The target is a LysR family transcriptional regulator substrate-binding protein from an unclassified Clostridium, possibly a single domain of it.

Target sequence: MQAYPDIKVDKIDYLDKFCEDMVMNETIDTAISIRPVHSTNIDFISIKSEPLMLLVNKDNDFSKLKTIKLKDLKNKPLITCDERLELYHYQIERFKQYNFLPNFIYKINEIEVMTSLVSQNRGMLICAEHVCLENRHDNVIGIPFEDKDFVWEYGFLLKKGKPISKNIQKLIDFIINKA

Starting minibinder sequence: MSDSSGKVTAKVAVPFFPGGSPALVEITIDEDDDDESVEVTILDDDGDDDVVRSLRRFLRLLGLFPDIRIFSR

This is the structural model for those sequences.
Amino acid sequence: MQAYPDIKVDKIDYLDKFCEDMVMNETIDTAISIRPVHSTNIDFISIKSEPLMLLVNKDNDFSKLKTIKLKDLKNKPLITCDERLELYHYQIERFKQYNFLPNFIYKINEIEVMTSLVSQNRGMLICAEHVCLENRHDNVIGIPFEDKDFVWEYGFLLKKGKPISKNIQKLIDFIINKA
Amino acid sequence: MSDSSGKVTAKVAVPFFPGGSPALVEITIDEDDDDESVEVTILDDDGDDDVVRSLRRFLRLLGLFPDIRIFSR
Repeated sequence: MQAYPDIKVDKIDYLDKFCEDMVMNETIDTAISIRPVHSTNIDFISIKSEPLMLLVNKDNDFSKLKTIKLKDLKNKPLITCDERLELYHYQIERFKQYNFLPNFIYKINEIEVMTSLVSQNRGMLICAEHVCLENRHDNVIGIPFEDKDFVWEYGFLLKKGKPISKNIQKLIDFIINKA
Repeated sequence: MSDSSGKVTAKVAVPFFPGGSPALVEITIDEDDDDESVEVTILDDDGDDDVVRSLRRFLRLLGLFPDIRIFSR
């Protein structure tokens, strides 16, 4: 892919956006991605929605709370994922609604490394609920957000108006029933 | 479907691949088998174990296929 000449491009290409582009140009019939969907010409068929959770060390004062608000994370040290993933940008957009940027001190792509850093009390992690459930560190707990629309929702991307083949429909139905 | 296999295969893009583009996979399910397994085959790679490991990590992050088997071509 050719970069724009004479311009230093600071835009980070989202892998989820590339999935949308492939569906739109019909390179592929469907993709699996998370919300939000950026194109108005893409239909999203939800597979599952989970709350996002704050994973904290038991020695962190936030561990004493039953719930937490997004706005309470201002200036707090956060661990996050690769900036090419939609989840990274979704967090930024949600914090921007409270007029601040998150303090991402680590970018980690491996869940076990992320939870280990929380276990060392080196930061807090925003993650999907299933990550909390799979956590093996006894000194790390998950705190739900009061922000009920702060969710990890993934689903199928389909081009709006394109007929769905019977095989694609069967795959979709099978996966949704299994989830 | 009228054939003897009962298997349904679809090509799907997923938004995680170390090379800067989405991974292309084939997802195979067996309609005639009530099992819960899903097979995922990575397309267009060199059989690199790092790619398989990266895809498995990504699928775990999604929580989509806890009982999947991943293959490379």

None of these binders has been made or assayed; all structures and binding effects are predictions.

Round 1 introduces S21G/L64M into the starting design, the initial template. Binder Ser21 grazes target Leu15, and binder Leu64 rests against target Ile32, Ile47 and Tyr154. The predicted verdict is neutral, and the template stands. Gly21 remains marginal, and Met64 keeps only Ile32, suggesting that this pose tolerates a looser hydrophobic fit there.

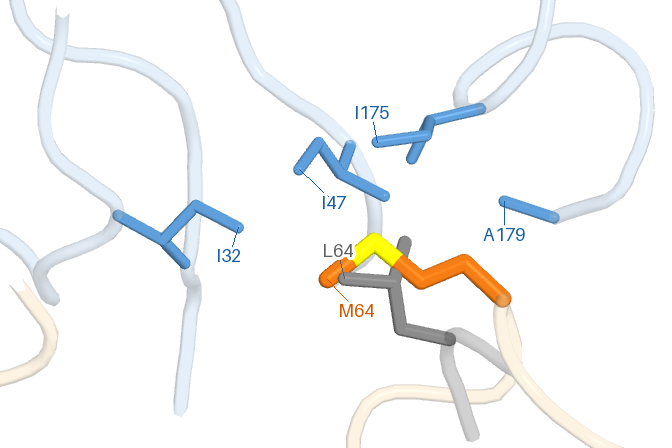
L64M near target Ile32, Ile47 and Ile175, with the old binder laid onto the new pose; the old side chain is gray, the new one orange and target residues blue. Throughout, dashed lines are the polar contacts of just the one model drawn; the discussion ignores those that don't recur across predictions.

Round 2 makes A13I/I27N. Binder Ala13 forms backbone hydrogen bonds with target Thr30 and Ile32, and binder Ile27 contacts target Leu171. With both replacements in place, predicted binding falls sharply, and no reliable pose emerges. A branched side chain may crowd the paired strands, or a polar amide may suit Leu171 poorly; the two effects cannot be separated.

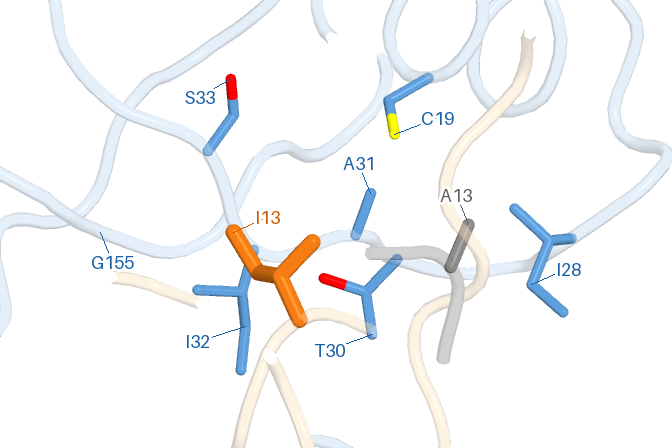
A13I, laid onto the earlier design's pose, near target Thr30, Ala31 and Ile32.

Round 3 tries I27L/R60E. Binder Ile27 lies against target Leu171, while binder Arg60 only brushes target His130 and Glu134. The prediction: no change in binding, and neither replacement is kept. Leu27 preserves the nonpolar contact, and Glu60 stays peripheral, which probably explains why the charge reversal is tolerated.

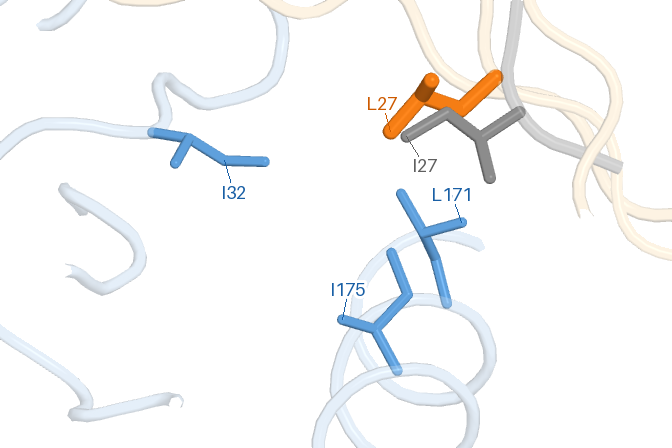
I27L beside target Ile32, Leu171 and Ile175.

Round 4 tests M1S/I29L. Binder Met1 skims target Asn167 and Lys170, and binder Ile29 meets target Leu171 and Phe174. The variant is predicted to bind about as tightly as the template, which is retained. Ser1 hardly participates, and Leu29 loses Leu171 but keeps Phe174, apparently enough in this pose.

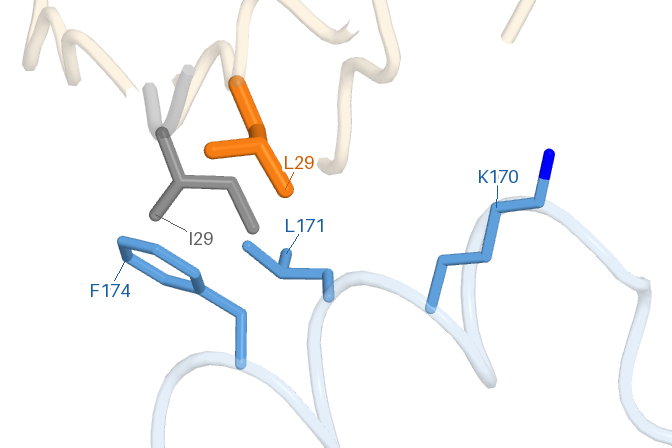
I29L beside target Lys170, Leu171 and Phe174.

Round 5 makes E36D/S37A. The backbone of binder Glu36 hydrogen-bonds to target Lys178, and binder Ser37 grazes target Phe174. This binder matches the template in predicted binding and is set aside. Asp36 loses the hydrogen bond and Ala37 has no steady contact, so this edge of the interface seems to contribute little.

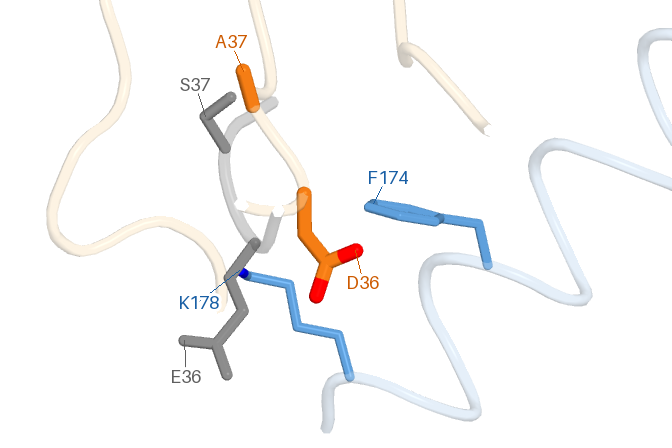
E36D/S37A near target Phe174 and Lys178.

Round 6 introduces R57Q/R60Y. Binder Arg57 forms a salt bridge with target Glu110, and binder Arg60 lies at the fringe of target His130 and Glu134. With these replacements, predicted binding holds steady, so the template is unchanged. Gln57 touches Glu110 and hydrogen-bonds to the target Ile111 backbone, while Tyr60 contacts Ile111 and hydrogen-bonds to His130 and Glu134. These additions may merely offset the lost salt bridge.

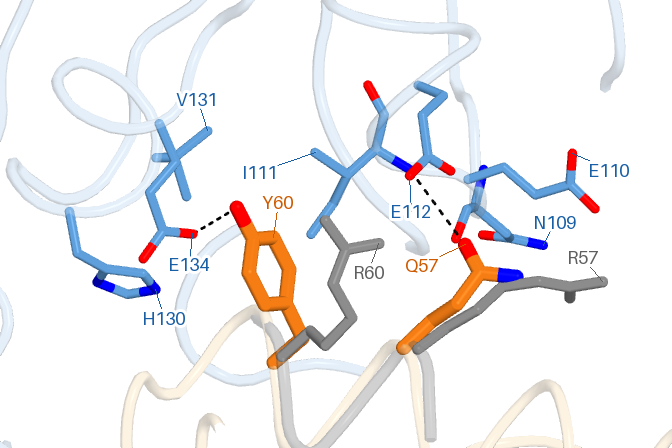
R57Q/R60Y near target Glu110, Ile111, His130 and Glu134.

Round 7 tries M1E/L24M. Binder Met1 is loosely near target Asn167 and Lys170, and binder Leu24 touches target Met22. The computed verdict is neutral, and the template stays. Glu1 remains marginal, and Met24 keeps the Met22 contact, as expected for a similarly sized nonpolar residue.

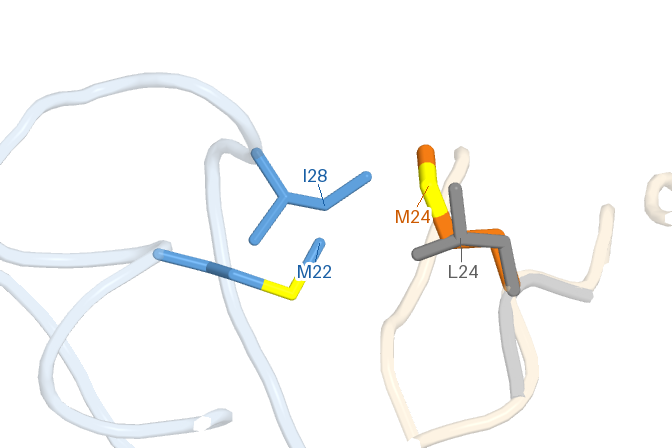
L24M beside target Met22 and Ile28.

Round 8 tests F58Y/R60K. Binder Phe58 scarcely reaches target Leu85, and binder Arg60 brushes target His130 and Glu134. With the pair in place, predicted binding stays level, and neither is adopted. Tyr58 settles against Leu85, and the Lys60 backbone hydrogen-bonds to His130. Binder Pro15 meanwhile trades target Leu15, Asp16 and Cys19 for Ile32 and Glu86, so the changes may cancel.

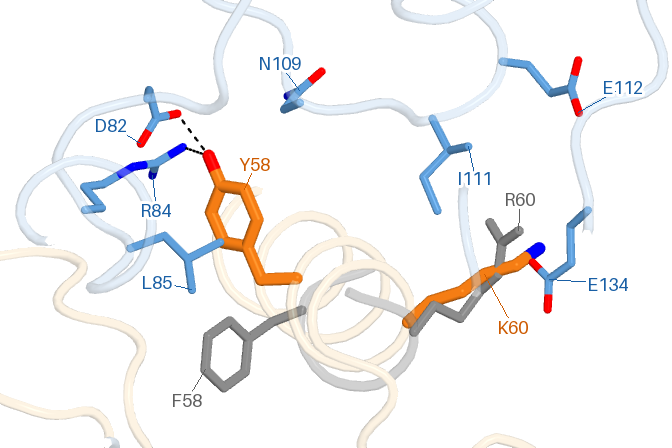
F58Y/R60K near target Arg84, Leu85 and Glu134.

Round 9 makes P15L/L61F. Binder Pro15 contacts target Leu15, Asp16 and Cys19; binder Leu61 contacts target Ile111 and Trp152, and its backbone hydrogen-bonds to His130. The prediction: a much better binder, which becomes the template. The pose shifts. Binder Leu15 touches target Asp16 and Ser33 and forms a backbone hydrogen bond with Ile32, plausibly because leucine supplies the amide hydrogen that proline lacks. Phe61 lies against target Lys48, Glu50, His130 and Tyr154, a broad surface that may suit an aromatic ring, and its backbone bonds to Lys48. Neither replacement can be credited alone.

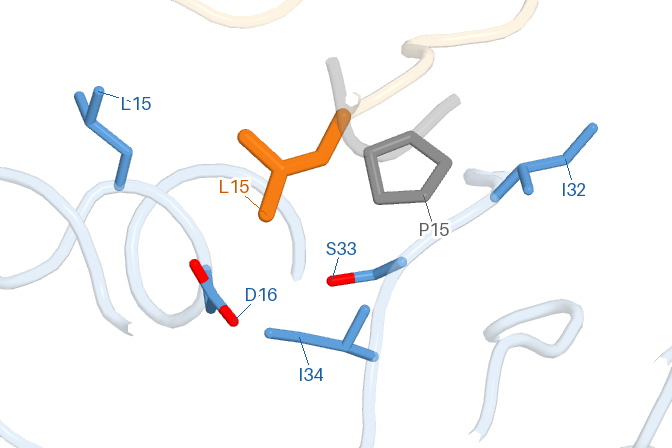
P15L near target Asp16, Ile32 and Ser33, with the old binder laid onto the new pose.

Round 10 introduces G20D/F58H. Binder Gly20 grazes target Leu15 and Leu85, and binder Phe58 now rests on target Ile32 and Tyr154. The variant is predicted to bind far less tightly than the template and is dropped. The pose moves, with Asp20 forming a salt bridge to target Lys11 and His58 relocating to target Leu85 and Glu86. The smaller, more polar histidine may fill the hydrophobic site poorly, although losing glycine's flexibility could also matter.

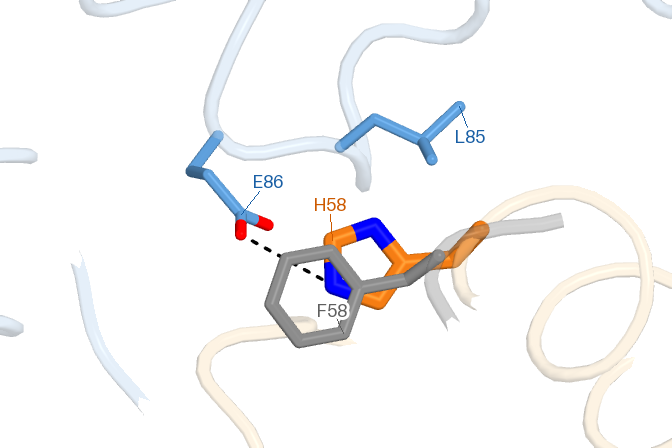
F58H near target Leu85 and Glu86, with the old binder laid onto the new pose.

Round 11 tries F16V/F17P. Binder Phe16 has no steady target contact, whereas binder Phe17 touches target Leu87, Cys127, Ala128 and Val131. This binder outperforms the template in predicted binding and replaces it. Val16 still makes no steady contact, and Pro17 sits against target His130, Trp152 and Tyr154. Binder Gly19 gains backbone hydrogen bonds with target Glu86 and Leu87, and binder Leu15 reaches target Ile34. Proline may shape the loop for these contacts while nestling among aromatic rings, though a contribution from Val16 is not excluded.

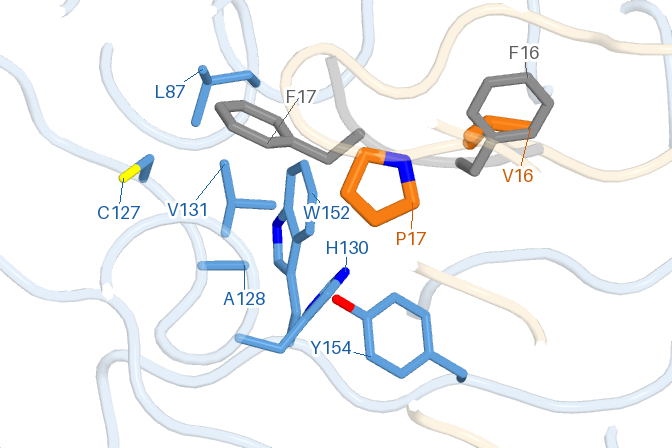
F16V/F17P near target Leu87, His130, Trp152 and Tyr154.

Round 12 tests V8I/L62F. Binder Val8 contacts target Asn167 and Lys170; binder Leu62 contacts target Lys48 and shares a backbone hydrogen bond with Ala179. With these replacements, predicted binding weakens greatly, and the template is retained. Ile8 keeps its partners, but Phe62 exchanges both of its own for target Ile47 and Tyr154, and binder Gly19 loses its bond to target Glu86. Position 62 is therefore the likelier cause.

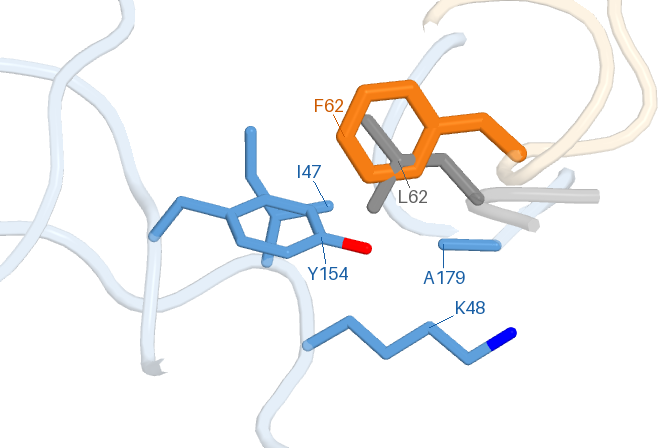
L62F among target Ile47, Lys48, Tyr154 and Ala179.

Round 13 makes L15S/L62E. Binder Leu15 touches target Asp16, Cys19, Ser33 and Ile34 and pairs with the Ile32 backbone, while binder Leu62 engages target Lys48 and Ala179. The predicted verdict is a large loss, and the variant is discarded. In a shifted pose, Ser15 keeps the backbone bond and hydrogen-bonds to Asp16 and Ser33, but gives up leucine's nonpolar contacts. Glu62 forms a salt bridge with Lys48 and a hydrogen bond with target Tyr154, yet approaches the like charge of target Glu50. The new polar bonds apparently do not compensate.

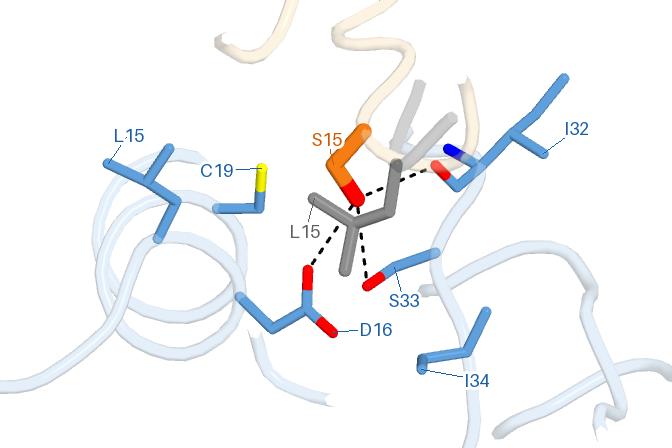
L15S near target Asp16, Ile32, Ser33 and Ile34.

Round 14 introduces S21Q/L62F. Binder Ser21 skims target Leu85, and binder Leu62 meets target Lys48 and Ala179. With both in place, predicted binding falls steeply, so neither is kept. Gln21 makes fuller contact with Leu85, but Phe62 again moves to target Ile47 and Tyr154, and binder Pro17 loses Tyr154. The larger ring may disturb the neighboring contacts.

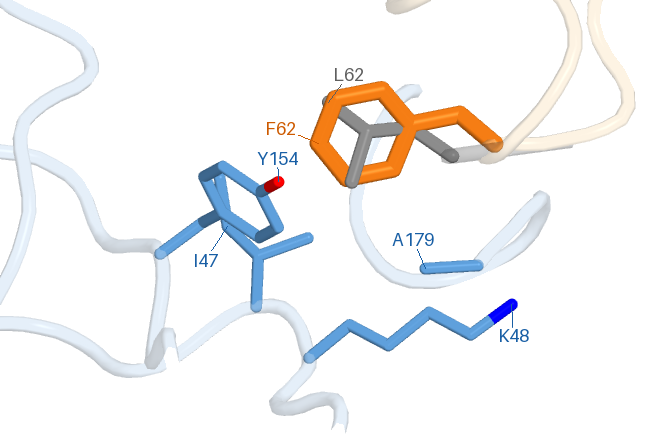
L62F beside target Ile47, Lys48 and Tyr154.

Round 15 tries I29L/F58H. Binder Ile29 spans target Leu171 and Phe174, and binder Phe58 spans target Ile32 and Tyr154. The prediction: a much worse binder, leaving the template unchanged. Leu29 keeps only Phe174, and His58 only Tyr154. Because I29L was tolerated in round 4, suspicion falls on His58 and its lost Ile32 contact, although that earlier template had a different pose.

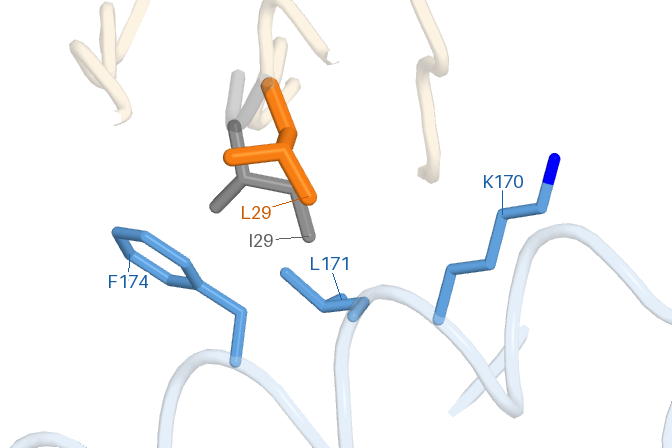
I29L near target Lys170, Leu171 and Phe174.

Round 16 tests G20D/L62F. Binder Gly20 lies at the edge of target Leu85 and Trp152, and binder Leu62 contacts target Lys48 and Ala179. The variant is expected to bind far less tightly than the template and is not adopted. Asp20 gains a salt bridge with target Arg84, and Phe62 meets target Ile47, Tyr154 and Ile175. The pose shifts, and binder Ala10, Lys11 and Val14 lose contacts along the paired strand, which may outweigh the gains.

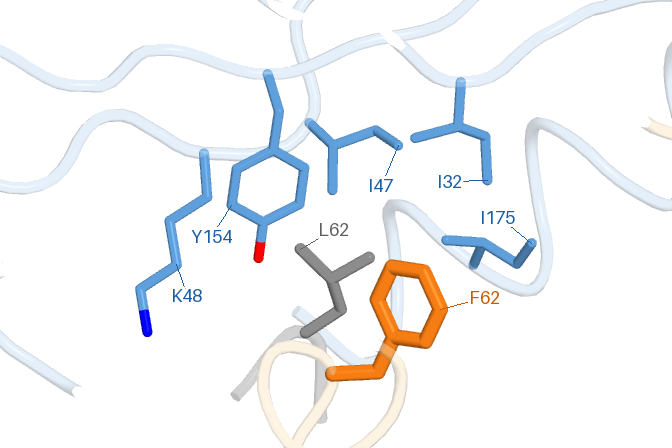
L62F among target Ile47, Tyr154 and Ile175.

Round 17 makes K11N/L62F. Binder Lys11 rests against target Ile28 and hydrogen-bonds through its backbone to Asp29, while binder Leu62 engages target Lys48 and Ala179. This binder falls far short of the template in predicted binding and has no dependable pose, so contacts cannot explain the result. Every variant carrying L62F fares poorly, which leaves the effect of Asn11 unresolved.

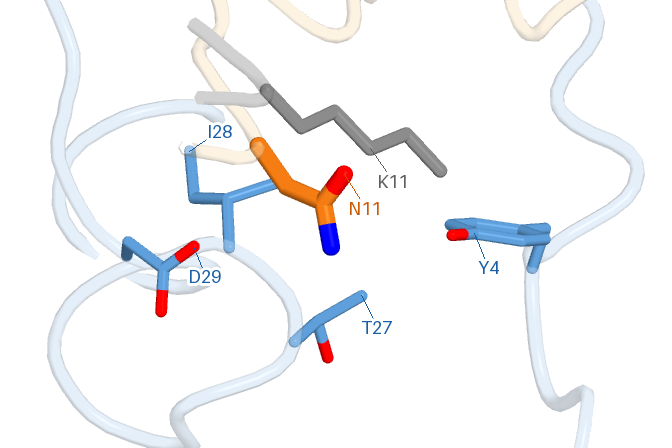
K11N near target Thr27, Ile28 and Asp29.

The best design is the round 11 template, carrying P15L/F16V/F17P/L61F. It is predicted to bind far better than the starting design, with a confidently modelled interface.

Final sequence: MSDSSGKVTAKVAVLVPPGGSPALVEITIDEDDDDESVEVTILDDDGDDDVVRSLRRFLRFLGLFPDIRIFSR

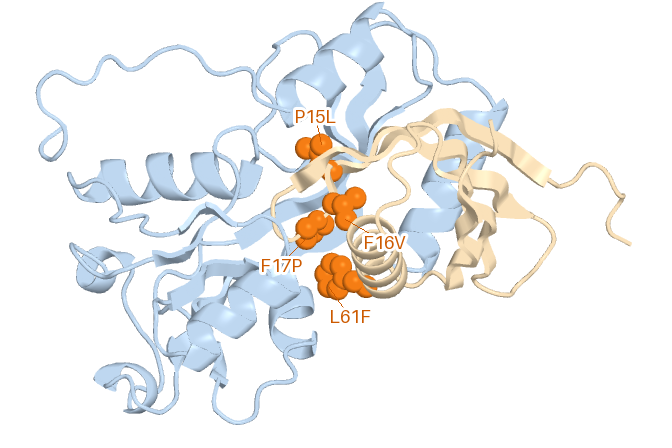
The final complex, with the target pale blue, the binder pale orange and side chains that differ from the start as orange spheres.

The predictions favor a binder strand that pairs with target Asp29, Thr30 and Ile32 through the backbone of binder positions 11, 13 and 15, with a small residue at 13 and leucine at 15. They favor a following loop that places binder Pro17 against target His130, Trp152 and Tyr154 and bonds Gly19 to target Glu86 and Leu87. On the binder helix, the preferred set is Phe58 against target Ile32 and Tyr154, Phe61 across target Lys48, Glu50, His130 and Tyr154, and Leu62 beside target Lys48. Aliphatic residues at binder positions 27 and 29 cover target Leu171 and Phe174. Binder positions 1, 24, 36, 37 and 60 appear tolerant, at least in the starting pose.

The predictions most consistently disfavor phenylalanine at binder position 62, followed by histidine at 58 and aspartate at 20; A13I/I27N and L15S/L62E are also best avoided. Since all replacements come in pairs, these assignments remain inferences. Overall, the modelled interface favors backbone pairing and well-fitted nonpolar side chains over added salt bridges.